# Nanobody variants against signal peptidase I

The target was signal peptidase I from Rossellomorea.

Target sequence, possibly a single domain: MLANQEAIHLISNVMKKHKWIDLLAQGTSMFPYIQDGDVCTFVTCSPAELQKGDTALYHTVQGKLVTHRFVKQQTINEDTFYIFKGDTNLGFDEPVGDQQIVGKLIYIKRRRRRISAESVRSILWSKAILLLPYLSQWLRSYLNSRDTVRN

Starting nanobody, numbered sequentially rather than by an antibody scheme: EVQLVESGGGLVQAGGSLRLFCAASGFFVDNYPTAWLRQAPGKRREWVATISMTGFTKYADSVKDRFTISRDNAKNTVSLQMNSLKPEDTAIYFCARAKFLMSLQDEDDFEYWGQGTQVTVSS

Here is the predicted structure of the unmutated complex.
């Protein structure tokens, strides 16, 4: 809890000062686009300029850092919120406020290979994963099966 | 043991070009952000350029469009191509490795340093 808040403060200060950060990816919610152990570069962004399919870094009100795919803006009681989804998740994340958005993904490094968020392959994946909800379901089922075998 | 060794410094006339090299050992150059900093006589060390783990690059305003940071993973080196050199670029140039997750612009953001290489730009 306190360590999570301290990490958010550190990352926010780095982003304010330098406008970019490299972070080590953990988890499977963006598999296979972002894999556990990848290094991700985020740059500052205006939340209003996010486009559907962009991947962004935000923090939750509970002090967790999340890297998920932007879906849409949503207005609730005259306030604008941003709706994100993990690629392997079936549902949307809790609505995200503009102050919670830290940055936008631009590069992924996997081992010695670089993947640009602006590449044709990245753009096609972003469209496919948002257009085909069964793909997210299939990926989650695959991951559950894979992780059981690994244990 | 982590080591950084700079080379390629020297004397060059204004308007000329020079390429600096930073040979790294004890780590892979694409696993940490690496930066060039410089220190002119009587001044504090100032940040010049950074290359991130993913290859994203950032430059100080004073060198933007004249300098290019790059890296060669096969040779485990980071280089700085310096074009259109000016007398105010005269300094000792240092290669430095950032702490993991932090590739910043202040010298306190770096934990390993080379010994530096002198660049002198004559008018």
């Amino acid at each position: 809890m306190l360590a999570n808040q301290e990490a958010i403060h550190l990352i926010s200060n780095v982003m304010k000062k330098h406008k970019w950060i490299d972070l080590l990816a953990q988890g499977t919610s963006m598999f296979p686009y972002i894999q556990d152990g990848d290094v991700c570069t985020f740059v500052t962004c205006s939340p209003a300029e996010l486009q559907k399919g962009d991947t962004a870094l935000y923090h939750t009100v509970q002090g967790k850092l999340v890297t998920h795919r932007f879906v849409k803006q949503q207005t609730i009681n005259e306030d604008t919120f941003y709706i994100f989804k993990g690629d392997t998740n079936l549902g949307f994340d809790e609505p995200v406020g503009d102050q919670q958005i830290v940055g936008k993904l631009i590069y992924i490094k996997r081992r010695r290979r670089r993947i640009s968020a602006e590449s044709v392959r990245s753009i096609l994946w972003s469209k496919a994963i948002l257009l085909l909800p069964y793909l997210s379901q299939w990926l989650r089922s695959y991951l559950n099966s894979r992780d059981t075998v690994r244990n | 043991e982590v080591q950084l060794v700079e080379s390629g410094g020297g004397l060059v006339q204004a308007g000329g070009s020079l390429r600096l090299f930073c040979a790294a050992s004890g780590f892979f150059v694409d696993n940490y952000p690496t930066a060039w900093l410089r220190q002119a006589p009587g001044k504090r060390r100032e940040w010049v350029a950074t290359i991130s783990m993913t290859g994203f690059t950032k430059y100080a305003d004073s060198v933007k469009d004249r300098f290019t940071i790059s890296r060669d993973n096969a040779k485990n080196t980071v280089s700085l191509q310096m074009n259109s050199l000016k007398p105010e670029d005269t300094a000792i140039y240092f290669c430095a490795r950032a702490k993991f997750l932090m590739s910043l612009q202040d010298e306190d953001d770096f934990e390993y340093w080379g010994q530096g290489t002198q660049v002198t730009v004559s008018s």

All structures and binding outcomes here were computed, and none was tested by experiment.

## Trial 1: M102G

M102G improved predicted binding and became the running best. In CDR3, methionine had rested against target L10. Glycine gave up that contact but formed a backbone-to-backbone hydrogen bond with target D22. Binder S103 gained packing and a hydrogen bond with target H18, while binder M53 stopped packing against target D22. Glycine's flexibility probably let the loop settle closer to the target strand.

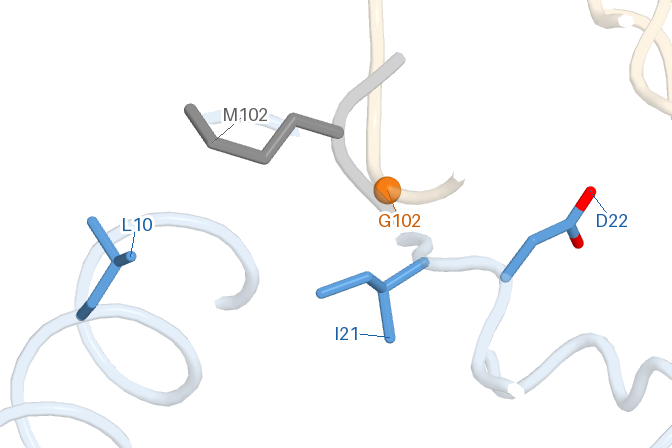
M102G, with the old side chain in gray, the new residue in orange and target L10, I21 and D22 in blue. In every panel, a dashed line is a polar contact in that particular model; the text follows the consensus of the predictions, so the two can differ.

## Trial 2: Q105G

With Q105G, predicted binding was essentially unchanged, and the mutation was not kept. This CDR3 glutamine had packed against target H18 and hydrogen-bonded to target W20. Glycine only grazed H18, and binder S103 lost its hydrogen bond to that histidine. These contacts were apparently dispensable at this stage, or added flexibility offset their loss.

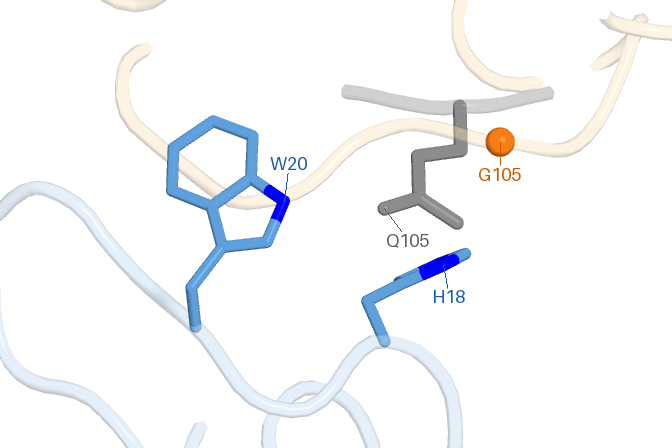
Q105G beside target H18 and W20.

## Trial 3: L104A

L104A greatly improved predicted binding and was carried forward. The CDR3 leucine had made only marginal contact with target W20, and alanine merely brushed target H18 and W20. Nearby, however, binder D106 gained a hydrogen bond to H18. Trimming a bulky, little-used side chain may have helped the loop position its other residues.

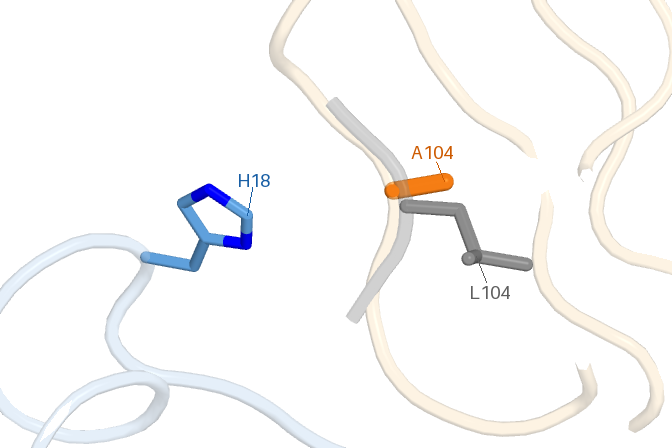
L104A with target H18.

## Trial 4: L101K

Adding L101K improved predicted binding, making M102G/L104A/L101K the running best. Leucine at this CDR3 position had lain against target D22, L23, L24 and V39, whereas lysine scarcely reached D22. Binder M53 regained its packing against D22, and binder S103 lost one hydrogen bond to target W20. A positive charge near the aspartate may have helped, but the contacts alone did not explain the gain.

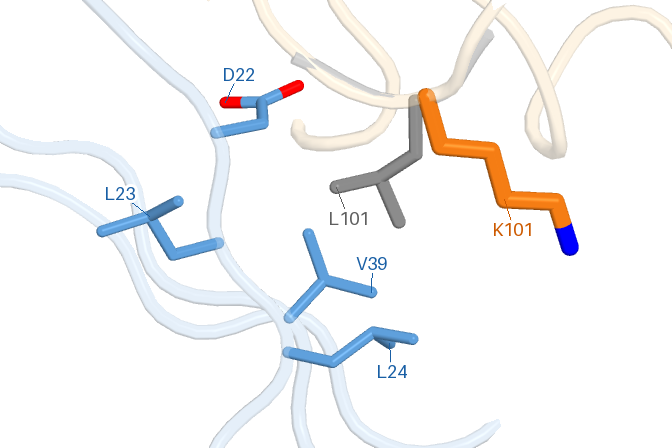
L101K near target D22, L23, L24 and V39.

## Trial 5: S103G

S103G sharply reduced predicted binding and was discarded. The CDR3 serine had nestled against target H18, W20 and I21, hydrogen-bonding to H18 and the backbone of W20. Glycine made only glancing contacts. The hydrogen bonds from binder G102 to target D22 and from binder N31 to target K109 also disappeared, although binder D109 gained one to H18. The small hydroxyl side chain seemed to anchor the loop.

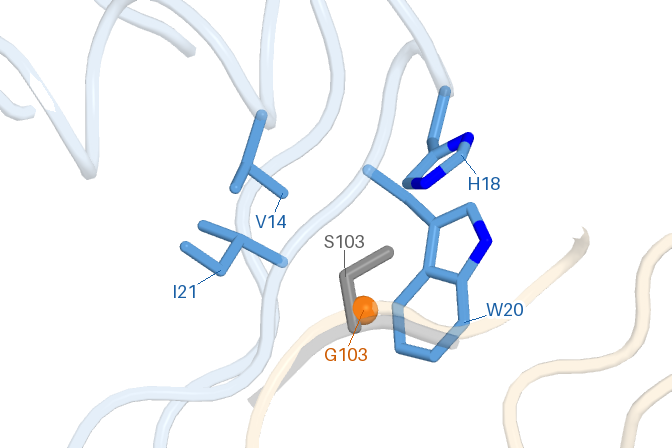
S103G among target V14, H18, W20 and I21.

## Trial 6: F56H

After F56H, predicted binding was greatly reduced, so phenylalanine stayed. Its ring had reached from CDR2 across target W20, T41, V43, I106 and Y107. Histidine no longer contacted V43 or Y107, and binder K58 lost its hydrogen bond to the backbone of target H18. A smaller, more polar ring was probably a poor match for this largely hydrophobic patch.

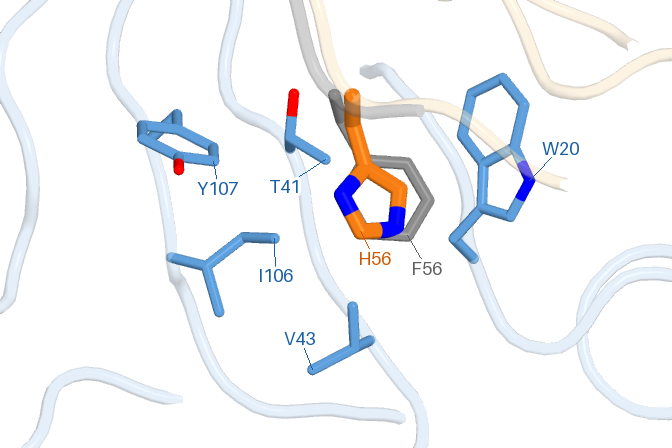
F56H with target W20, T41, V43, I106 and Y107.

## Trial 7: M53H

M53H reduced predicted binding by a wide margin and was dropped. The CDR2 methionine had packed against target D22 and V39 while its backbone hydrogen-bonded to D22. The variant could not be placed reliably on the target, so its contacts were unknown. A rigid ring may have been unable to fit where the flexible methionine had.

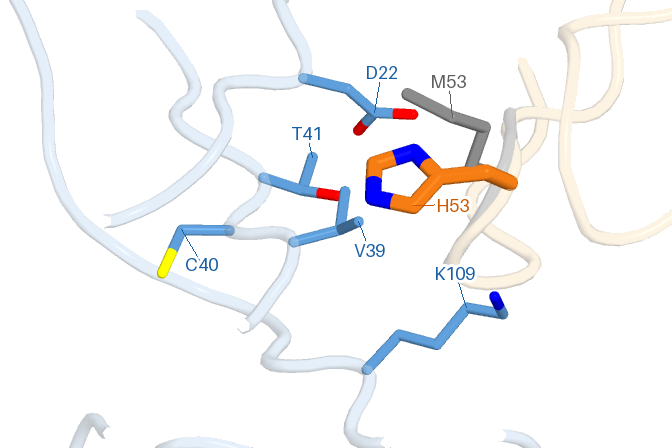
M53H laid onto the earlier design's pose, with target D22, V39, C40, T41 and K109.

## Trial 8: Q105L

Q105L left predicted binding much reduced, and the running best stood. Leucine preserved this CDR3 position's packing against target H18 but could not hydrogen-bond to target W20. Binder K58 lost its bond to the H18 backbone and gained contact with target K19. Since glycine had been tolerated, albeit in an earlier design, the penalty more likely came from branched, nonpolar bulk than from the missing glutamine bond alone.

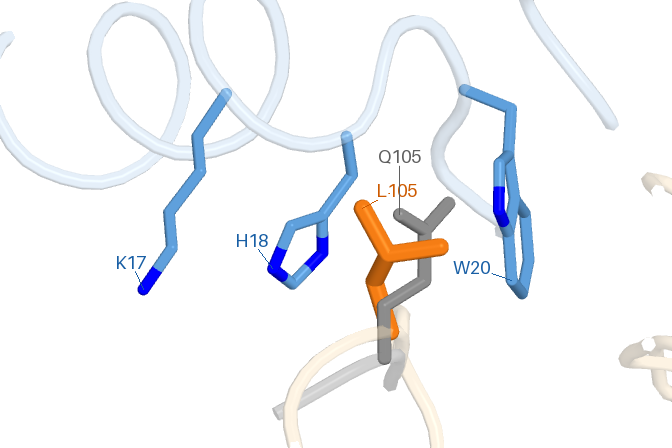
Q105L next to target K17, H18 and W20.

## Trial 9: S52N

With S52N, predicted binding was strongly reduced, and serine was retained. In CDR2, it had packed against target W20 and hydrogen-bonded to target D22. Asparagine kept both interactions and added packing against D22 and a hydrogen bond to target T41, which binder T54 now also packed against. These richer contacts did not explain the loss, though the larger side chain may have strained a tight site.

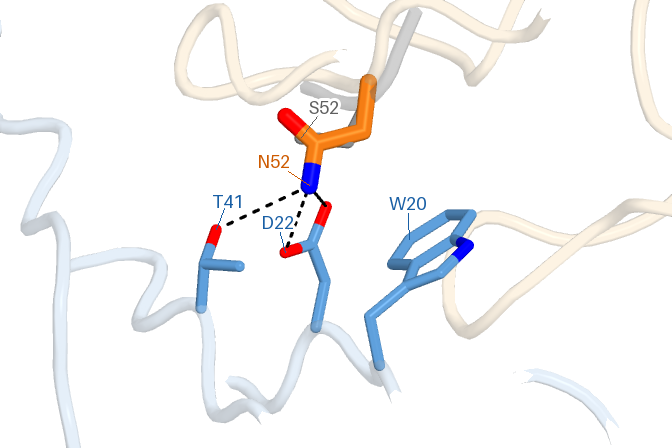
S52N alongside target W20, D22 and T41.

## Trial 10: F56L

F56L greatly reduced predicted binding and was set aside. Leucine in CDR2 still met target W20, T41, I106 and Y107 but missed target V43. Binder T54 gained packing against T41, while binder K58 lost its bond to the target H18 backbone. Together with F56H, this suggested that the patch needed a side chain both broad and nonpolar.

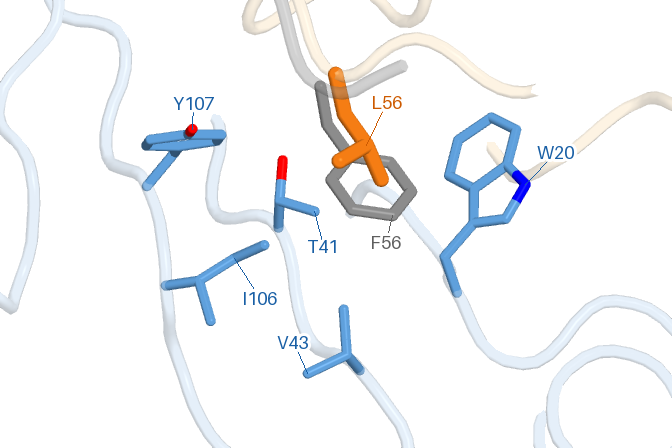
F56L with target W20, T41, V43, I106 and Y107.

## Trial 11: Q105V

For Q105V, predicted binding was sharply reduced, so CDR3 kept its glutamine. Valine packed against target H18 and W20 without glutamine's hydrogen bond to W20. As with leucine, binder K58 lost its bond to the H18 backbone, supporting the idea that a branched hydrophobe here disturbed the surrounding interface.

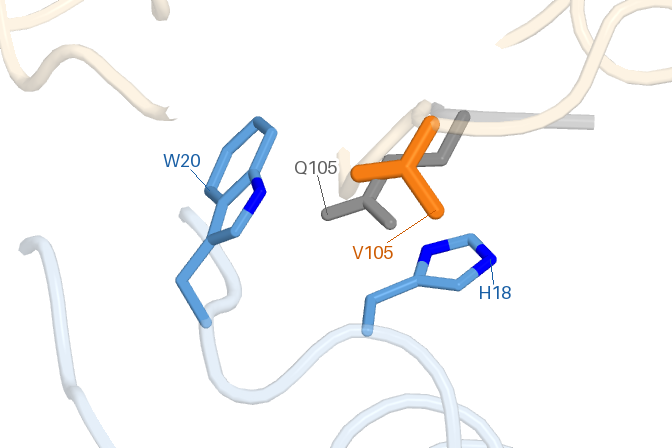
Q105V beside target H18 and W20.

## Trial 12: P33Y

P33Y reduced predicted binding substantially and was not adopted. The CDR1 proline had sat against target W20, whereas tyrosine packed against and hydrogen-bonded to target D22. Binder F28 gained contact with target R112, and binder F100 with target D22 and L23. However, binder M53 lost its backbone bond and packing with D22, and binder D30 lost its salt bridge to target K109. The large ring apparently displaced interactions worth more than those it created.

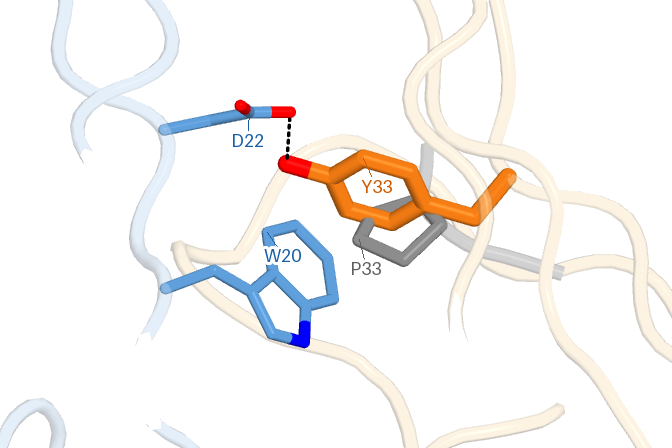
P33Y near target W20 and D22.

## Trial 13: S52W

Following S52W, predicted binding was greatly reduced, and the running best held. No dependable model of the complex emerged. The CDR2 serine had fitted against target W20 and D22, and the results with both asparagine and tryptophan suggested little room for anything larger.

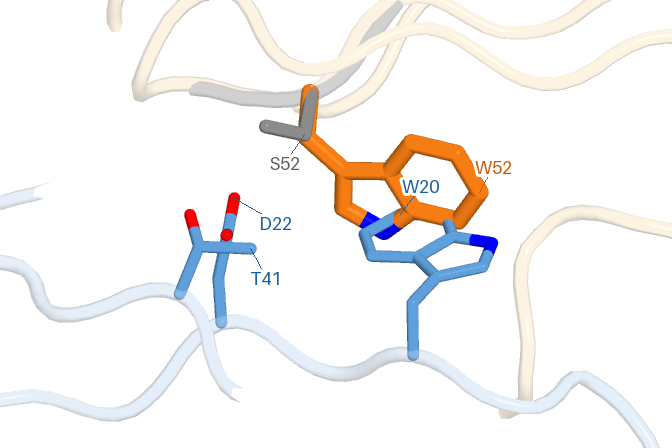
S52W superimposed on the earlier design's pose, with target W20, D22 and T41.

## Trial 14: T54N

T54N strongly reduced predicted binding and was rejected. The CDR2 threonine had hydrogen-bonded to target T41 while contacting target V39, Y107 and K109. The variant's placement was too uncertain to assign contacts. Asparagine can also form hydrogen bonds, but it may have been a poor substitute for threonine's compact pairing of hydroxyl and methyl groups.

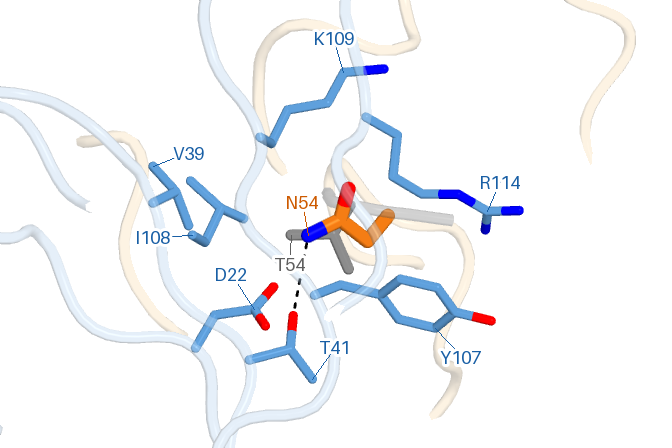
T54N with target D22, V39, T41, Y107, I108, K109 and R114.

## Trial 15: D30V

D30V reduced predicted binding, so aspartate remained. From CDR1, it had formed salt bridges with target K109 and R112, plus a backbone hydrogen bond to K109. Valine kept only the packing against K109, and binder N31 also lost its bond to that lysine. Binder D109 gained a hydrogen bond to target H18. Removing a negative charge beside two basic residues was the likely cost.

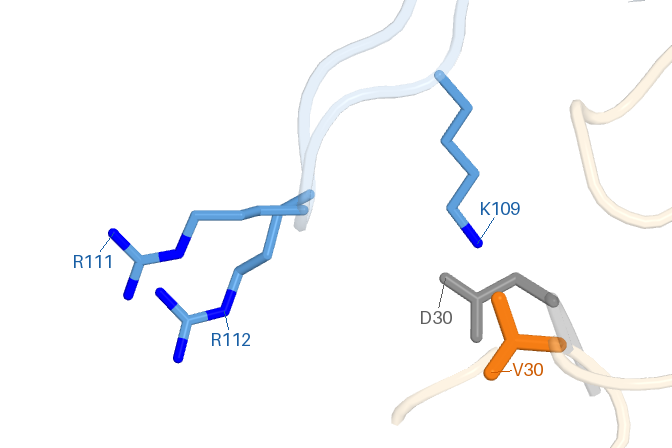
D30V near target K109, R111 and R112.

## The final design

The best design overall carried L101K/M102G/L104A, all in CDR3. Its interface was confidently modelled, and its predicted binding was greatly improved over the start.

Final sequence: EVQLVESGGGLVQAGGSLRLFCAASGFFVDNYPTAWLRQAPGKRREWVATISMTGFTKYADSVKDRFTISRDNAKNTVSLQMNSLKPEDTAIYFCARAKFKGSAQDEDDFEYWGQGTQVTVSS

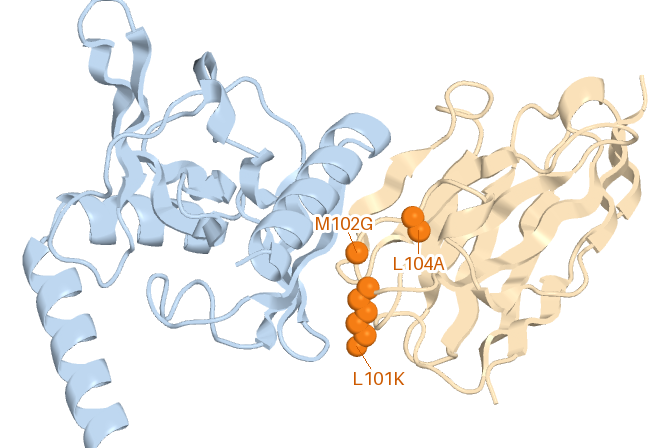
The final complex, with the target in pale blue, the binder in pale orange and side chains that differ from the start as orange spheres.

## What the predictions favored

The predictions favored a binder that engaged the target strand around W20 and D22 with all three CDRs. In the binder's CDR2, they preferred small, polar S52 and flexible M53 at target D22, compact T54 bonded to target T41, and the broad, nonpolar ring of F56 across the hydrophobic patch. In CDR1, they favored acidic D30 facing target K109 and R112, and compact P33 against target W20.

In the binder's CDR3, they favored the hydroxyl of S103, bonded to target H18 and the W20 backbone, flanked by glycine at 102 and alanine at 104. Binder D106 paired with target K17 and H18, though it was never varied. Lysine was preferred to leucine at binder position 101, while 105 accepted glutamine or, in an earlier design, glycine.

The predictions argued against enlarging binder positions 33 or 52, placing histidine at 53 or asparagine at 54, shrinking F56, removing the D30 charge or the S103 hydroxyl, and putting a branched hydrophobe at 105.